# Designing a minibinder against a Cryptosporidium OB-fold protein

The starting design was a helical minibinder of 79 residues, modelled with its first two helices against an OB-fold nucleic acid binding domain-containing protein from Cryptosporidium.

Target sequence: MEQLSCIREKSNNFLYSHDYKYVKLLILSEVFDKQWINKVIRVAGIVTNLDISECSFVLQYELNKLVVNITRDLECFGHDIDDGKTVEVIGELKETNNGELILEAKIIRVTEGMNIHYHHMSILLRRKLFIKNEI

Starting binder: MSLIEEYELDRAMTDILYLIIKKFAKKGIDEPKFKRLLRKFYELDKIFYDVENPPTDDEKFDELKKKIKNFKEIVKEEQ

A model of the two together, with the target as the first chain:
């Protein structure tokens, strides 16, 4: 699906929010599309397989898994990252030489107690409200 | 105004909608309070998509922050 169907006119007049308005808030199952490669995305999930020595973890929800690389200059809001915690990650989606997708994290927010199902519903409802206004 | 502050405002809107959904998850979409809160959410969310009148100065950003904070409190108090 073309993402421009919801935002047909360019929104260049809102400079300070431009990067974050065009950071696409996605459901984890949606990130595995080639259109997002080399784009900055925002996605939530559960931290699994945290590997401090490799500076990585797996972001997981239901059957979907995405490797997240952590950098030393990462901005982290909330508590320390740990297995089992729900987080929101903003990062750049990359494709490895093997064709696997990884997320290079820029910002991680620990979202204690967040129900990911309700979070996904809020994303979908906000999109639906926006589309109705456009039509 | 920093990019972090802009991110926090946009995230606050998503958080508000999350709270609305959470409060009415068992009551369904036909609940009048749910529809009223969605209408208020929609009217506030328009500001983020207004290409002709973006909030470009600190005073307009401060006003928007107050509106978002006030609406979040209304949602929290709604039962």
């Amino acid at each position: 699906m073309e993402q421009l169907s919801c935002i047909r006119e360019k929104s260049n007049n809102f400079l300070y929010s431009h990067d974050y308005k065009y950071v696409k808030l996605l459901i984890l199952s949606e990130v595995f599309d080639k259109q997002w490669i080399n784009k900055v995305i925002r996605v939530a999930g559960i931290v699994t397989n945290l590997d401090i020595s490799e500076c990585s973890f797996v972001l997981q929800y239901e059957l979907n898994k995405l490797v997240v690389n952590i950098t030393r200059d990462l901005e982290c809001f909330g508590h320390d990252i740990d297995d089992g915690k729900t987080v929101e990650v903003i990062g750049e989606l990359k494709e490895t030489n093997n064709g696997e997708l990884i997320l290079e994290a820029k910002i991680i927010r620990v979202t204690e107690g967040m129900n990911i199902h309700y979070h996904h519903m809020s994303i979908l409802l906000r999109r639906k409200l926006f589309i109705k206004n456009e039509i | 105004m920093s990019l972090i502050e802009e991110y926090e405002l946009d995230r606050a809107m998503t958080d508000i909608l999350y709270l609305i959904i959470k409060k009415f998850a068992k009551k369904g979409i036909d609940e009048p309070k749910f529809k009223r809160l969605l209408r208020k959410f929609y009217e506030l969310d328009k500001i983020f998509y207004d290409v002709e009148n973006p909030p470009t100065d600190d005073e307009k950003f401060d006003e928007l922050k107050k509106k978002i904070k006030n609406f979040k409190e209304i949602v929290k108090e709604e039962q």

On the binder's first helix, Asp10 formed salt bridges with target Arg42 and Arg126, while Leu17, Tyr18 and Ile21 lay along the target helix running from Tyr118 to Phe130. The binder's second helix met the far end of that helix, where its Asp45 also paired with Arg126.

All structures here were predicted, and every effect on binding was judged from a computer's rating of the modelled interface, not from measurement. Each candidate carried mutations in the binder and was compared with the incumbent, the best design up to that point.

## Leu3Tyr

Leu3Tyr performed on a par with the starting design in silico. Near the tip of the first helix, leucine had rested on target Tyr16, whereas tyrosine met Leu15 in a shifted pose. One loop contact apparently substituted for another, and the mutation was not kept.

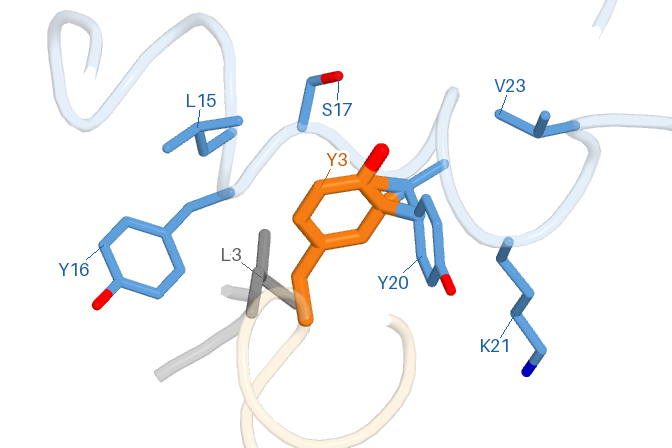
Leu3Tyr near target Leu15 and Tyr16, with the old binder laid onto the new pose, the old side chain gray, the new one orange and target residues blue. In every panel, a dashed line is a polar contact in that particular model; the discussion ignores those that don't recur across predictions.

## Tyr49Arg

Tyr49Arg outperformed the incumbent in silico and replaced it. On the second helix, arginine lay against target Phe130 as tyrosine had, and binder Tyr42 gained contacts with target Glu134 and Ile135. Arginine's long chain and flat, charged end suit aromatic faces, though the benefit may have been indirect.

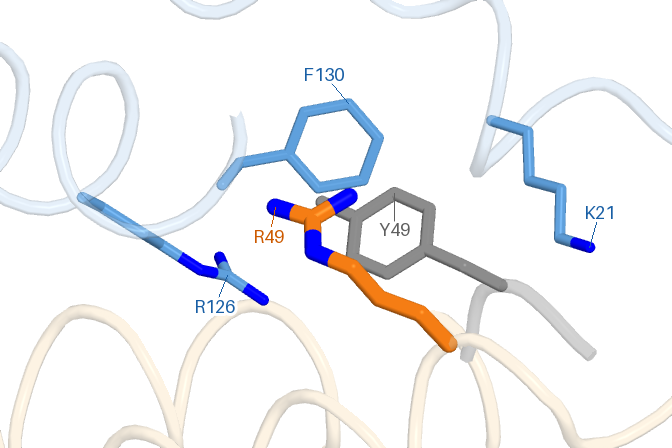
Tyr49Arg with target Lys21, Arg126 and Phe130.

## Leu38Phe

With Leu38Phe, the candidate underperformed in silico and was dropped. The ring kept leucine's contact with target Leu125 and also reached Leu129. Added contact was therefore no guarantee of improvement, perhaps because a rigid ring fitted this part of the second helix poorly.

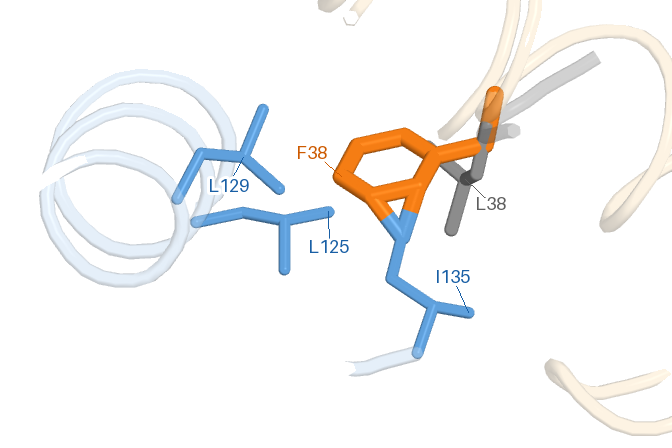
Leu38Phe with target Leu125, Leu129 and Ile135.

## Ala25Leu and Leu38Tyr

Ala25Leu with Leu38Tyr underperformed in silico and was discarded. Binder Leu25 added target Met121 to alanine's contact with Tyr118, and binder Tyr38 reached Leu129 as well as Leu125. However, binder Leu17 lost target Leu125 and binder Ile21 lost Tyr118, suggesting that extra bulk disturbed neighbouring packing.

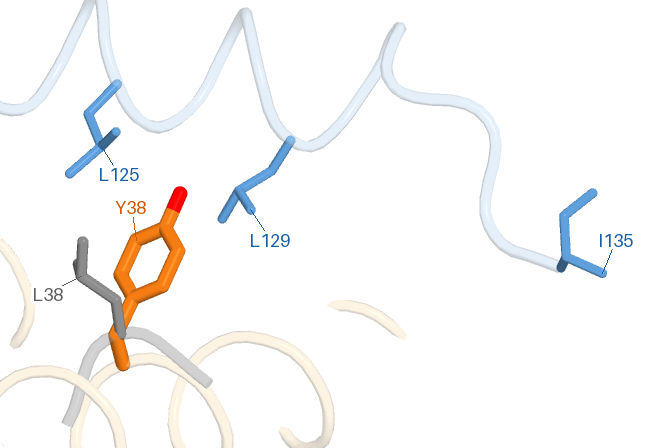
Leu38Tyr with target Leu125, Leu129 and Ile135.

## Glu8Gln and Phe41Leu

The incumbent outperformed the Glu8Gln and Phe41Leu candidate in silico and stayed. Binder Glu8 had formed a salt bridge with target Arg109, and binder Phe41 had covered Arg126 and Leu129. The candidate could not be placed reliably, so losing either the charge or the ring might have been responsible.

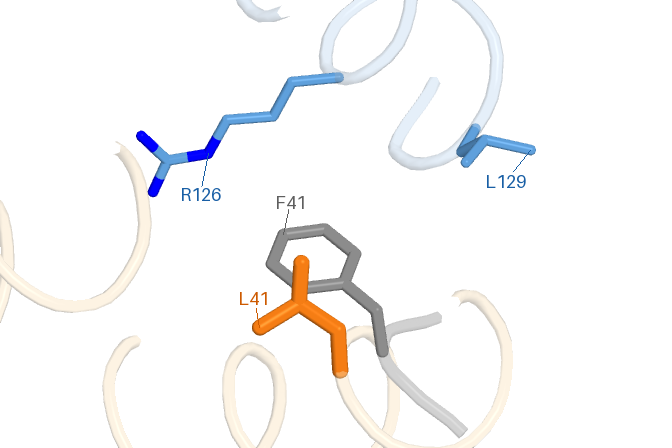
Phe41Leu with target Arg126 and Leu129.

## Tyr18Phe and Val51Leu

Tyr18Phe plus Val51Leu underperformed severely in silico and was rejected. Binder Tyr18 had nestled among target Met114, Asn115, Tyr118 and His119, hydrogen bonding to the Asn115 backbone, while binder Val51 had only grazed target Lys21. The missing hydroxyl was the likelier cause, but the pose was too uncertain to confirm this.

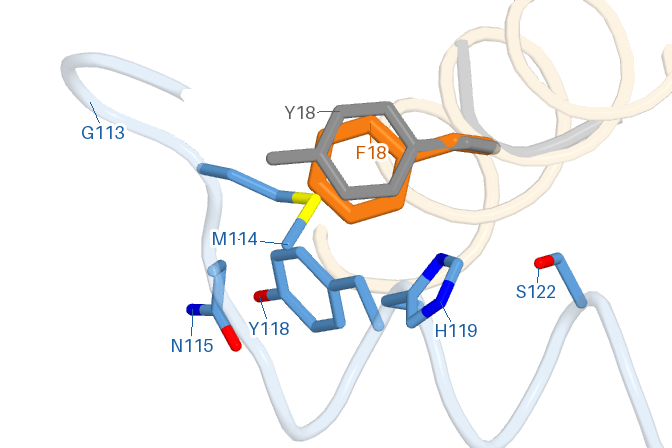
Tyr18Phe near target Met114, Asn115, Tyr118 and His119, with the variant laid onto the earlier design's pose.

## Leu3Phe, Glu6Pro and Thr14Leu

Together, Leu3Phe, Glu6Pro and Thr14Leu outperformed the incumbent by a wide margin in silico, and all were carried forward. Binder Thr14 had by then only brushed its surroundings, whereas leucine packed against target Ser122 and Ile123. Proline settled on target Tyr20, which glutamate had hardly reached, while phenylalanine loosened the contact with target Tyr16. Better nonpolar packing plausibly helped, though no mutation was tested alone.

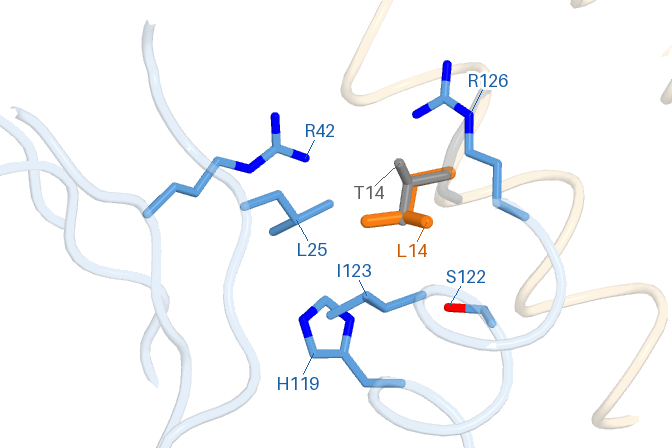
Thr14Leu with target Ser122, Ile123 and Arg126.

## Asp15Tyr and Glu52Val

Asp15Tyr and Glu52Val jointly outperformed the incumbent in silico and were adopted. Each removed a negative charge, from the first and second helix respectively. Neither position touched the target consistently before or after, so contacts did not explain the gain.

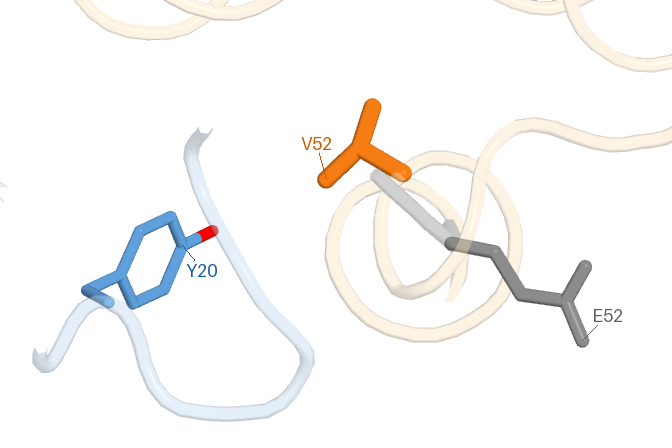
Glu52Val near target Tyr20, with the old binder laid onto the new pose.

## Leu17Met

Leu17Met made no appreciable difference in silico, and leucine stayed. Methionine occupied the same site against target Ser122, Leu125 and Arg126, although binder Phe41 lost touch with Leu129. The site seemed to accept either medium-sized hydrophobic chain.

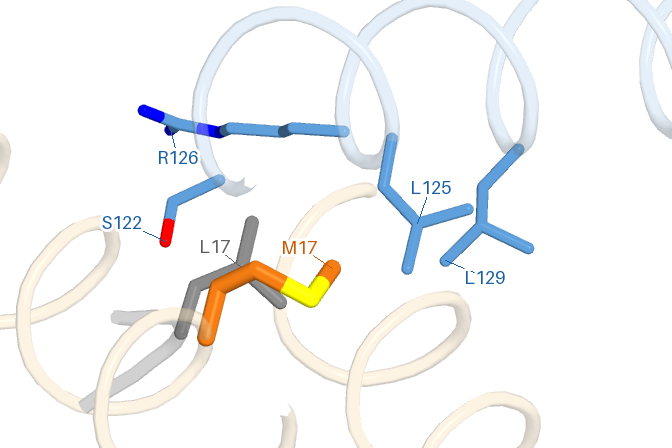
Leu17Met with target Ser122, Leu125, Arg126 and Leu129.

## Phe3Ile, Tyr18Phe and Ala25Gly

The combination of Phe3Ile, Tyr18Phe and Ala25Gly underperformed badly in silico and was set aside. In a shifted pose, binder residue 3 moved from target Leu15 to Ile107, and glycine gave up alanine's contact with Tyr118. Binder Phe18 kept target Tyr118 and made a backbone hydrogen bond to Ser122, but lost Met114, His119 and the bond to Asn115. Binder Tyr7 also lost its hydrogen bond to target Glu88. Suspicion again fell on the missing hydroxyl, although glycine can also weaken a helix.

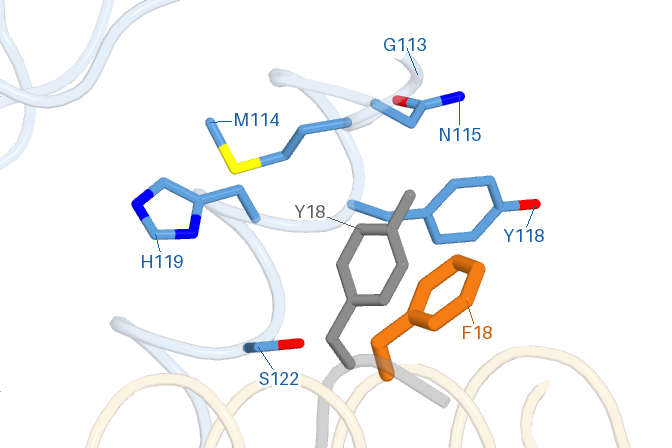
Tyr18Phe with target Met114, Asn115, Tyr118, His119 and Ser122.

## Asp10Glu and Asp45Glu

Asp10Glu with Asp45Glu greatly underperformed in silico, so both aspartates remained. The salt bridges to target Arg42 and Arg126 survived, and binder Glu10 even added a hydrogen bond to target Tyr20. Yet binder Leu17 lost target Leu125 and binder Tyr18 lost Met114. The longer acids may have held the helices slightly out of position despite carrying the same charge.

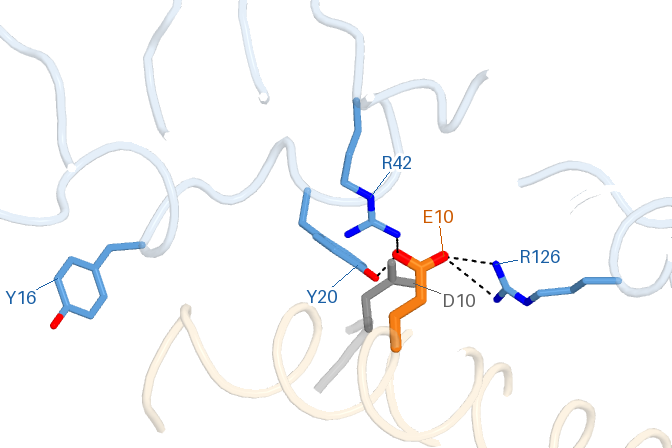
Asp10Glu with target Tyr20, Arg42 and Arg126.

## Ile21Val and Arg49Glu

Ile21Val and Arg49Glu roughly matched the incumbent in silico and were not retained. Valine kept target Tyr118 but lost Met121, Ser122 and Leu125, while glutamate left target Tyr20 and Phe130. A new hydrogen bond from binder Tyr42 to the target's Leu125 backbone may have compensated, but the contacts explained this result poorly.

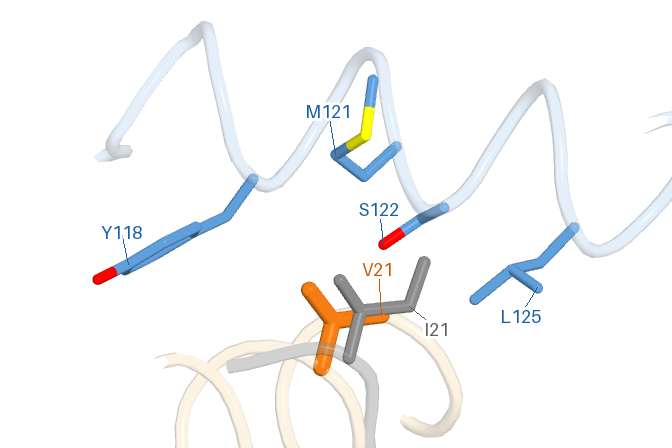
Ile21Val with target Tyr118, Met121, Ser122 and Leu125.

## Arg11Asn and Leu14Asn

Arg11Asn paired with Leu14Asn underperformed in silico, leaving the incumbent in place. Binder residue 11 exchanged a like-charge contact with target Arg109 for a hydrogen bond to Arg42. Binder residue 14 left target Ser122 and Ile123, touching Leu25 and hydrogen bonding to Arg126. The pose shifted, and binder Tyr7 lost its bond to target Glu88. The new polar contacts apparently did not repay these losses.

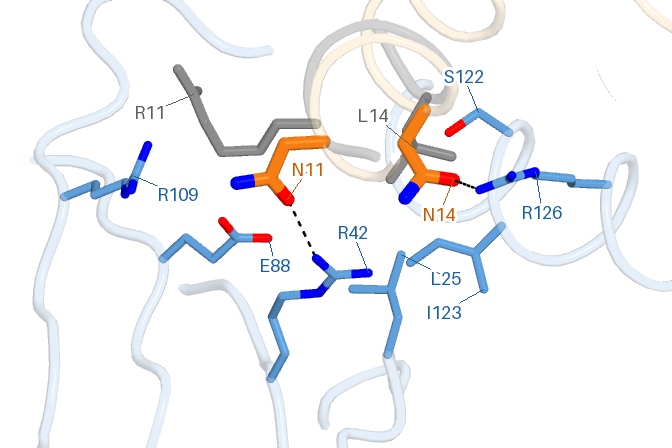
Arg11Asn and Leu14Asn with target Arg42, Arg109, Ser122, Ile123 and Arg126.

## Lys46Leu

Lys46Leu left performance essentially unchanged in silico and was not kept. Neither side chain at this second-helix position made lasting contact with the target, so the added hydrophobic surface presumably found no partner.

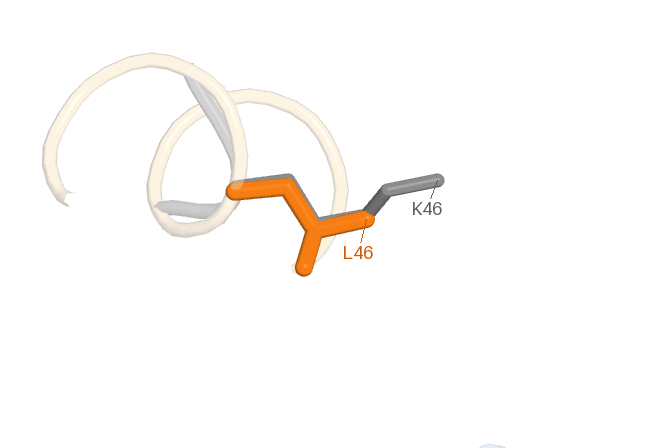
Lys46Leu, with the old binder laid onto the new pose and no target residue near enough to draw.

## Pro6Met, Asp10Val, Arg11Gln and Lys46Arg

A candidate carrying Pro6Met, Asp10Val, Arg11Gln and Lys46Arg underperformed heavily in silico and was abandoned. In the incumbent, Pro6 had touched target Tyr16, Asp10 had bridged target Arg42 and Arg126, Arg11 had lain against target Arg109, and Lys46 had been free. No dependable pose emerged. Removing the acid between the arginines was a likely cause, though it was not isolated.

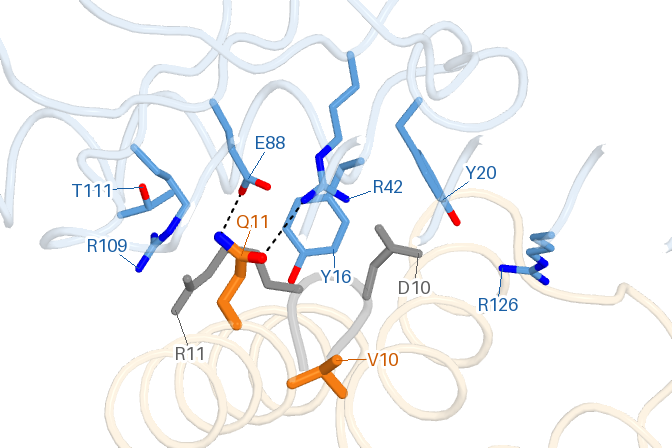
Asp10Val and Arg11Gln with target Arg42, Arg109 and Arg126.

## Pro6Leu, Leu38Val, Asn53Glu and Glu63Asn

Pro6Leu, Leu38Val, Asn53Glu and Glu63Asn together outperformed the incumbent in silico and were all kept. Binder residue 6 moved from target Tyr16 to Ser17 and Tyr20, and the smaller binder Val38 still reached target Leu125. In a binder loop, residue 53 traded packing on target His18 for a salt bridge with Lys21, while residue 63 on the third helix remained clear of the target. The new packing and charge pair may both have contributed.

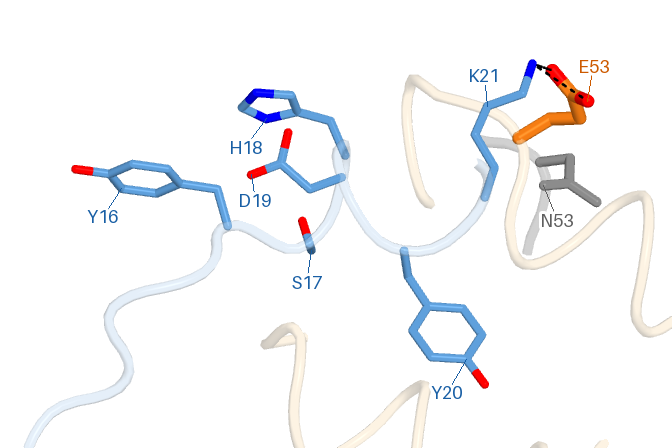
Asn53Glu with target His18 and Lys21.

## The final design

That candidate was the best overall, far outperforming the start in silico with a confidently predicted interface. It carried Leu3Phe, Glu6Leu, Thr14Leu, Asp15Tyr, Leu38Val, Tyr49Arg, Asn53Glu, Glu52Val and Glu63Asn.

Final binder: MSFIELYELDRAMLYILYLIIKKFAKKGIDEPKFKRLVRKFYELDKIFRDVVEPPTDDEKFDNLKKKIKNFKEIVKEEQ

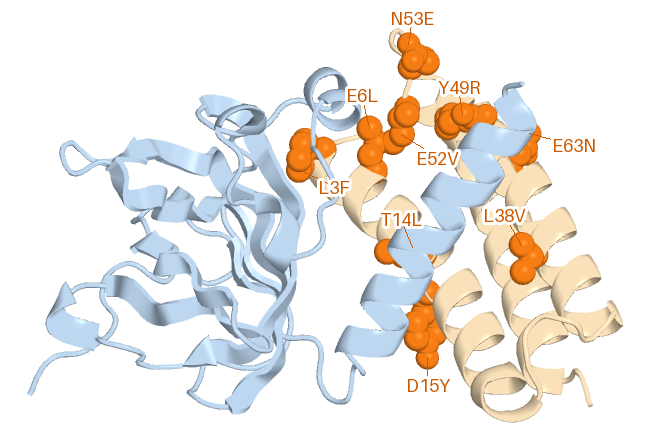
The final complex, with the target pale blue, the binder pale orange and side chains that differ from the start as orange spheres.

## What this target wants from a binder

The predictions favored short acids at binder positions 10 and 45, facing target Arg126 and, for position 10, Arg42. They also favored tyrosines at binder positions 18 and 7, hydrogen bonded to the target's Asn115 backbone and Glu88 respectively.

Around these polar anchors, the preferred binder had leucine at 14, leucine or methionine at 17, an aliphatic residue at 21 and phenylalanine at 41, all along the target helix. Binder Phe3 and Leu6 covered the region around target Tyr20. At the edges, binder Arg49 lay on target Phe130, while binder Glu8 and Glu53 paired with target Arg109 and Lys21.

The predictions argued against an aromatic ring at binder position 38. Lengthening the aspartates, removing the acid at 10, removing the hydroxyl at 18 and making 14 polar also appeared unfavorable, although each was tested only alongside other mutations.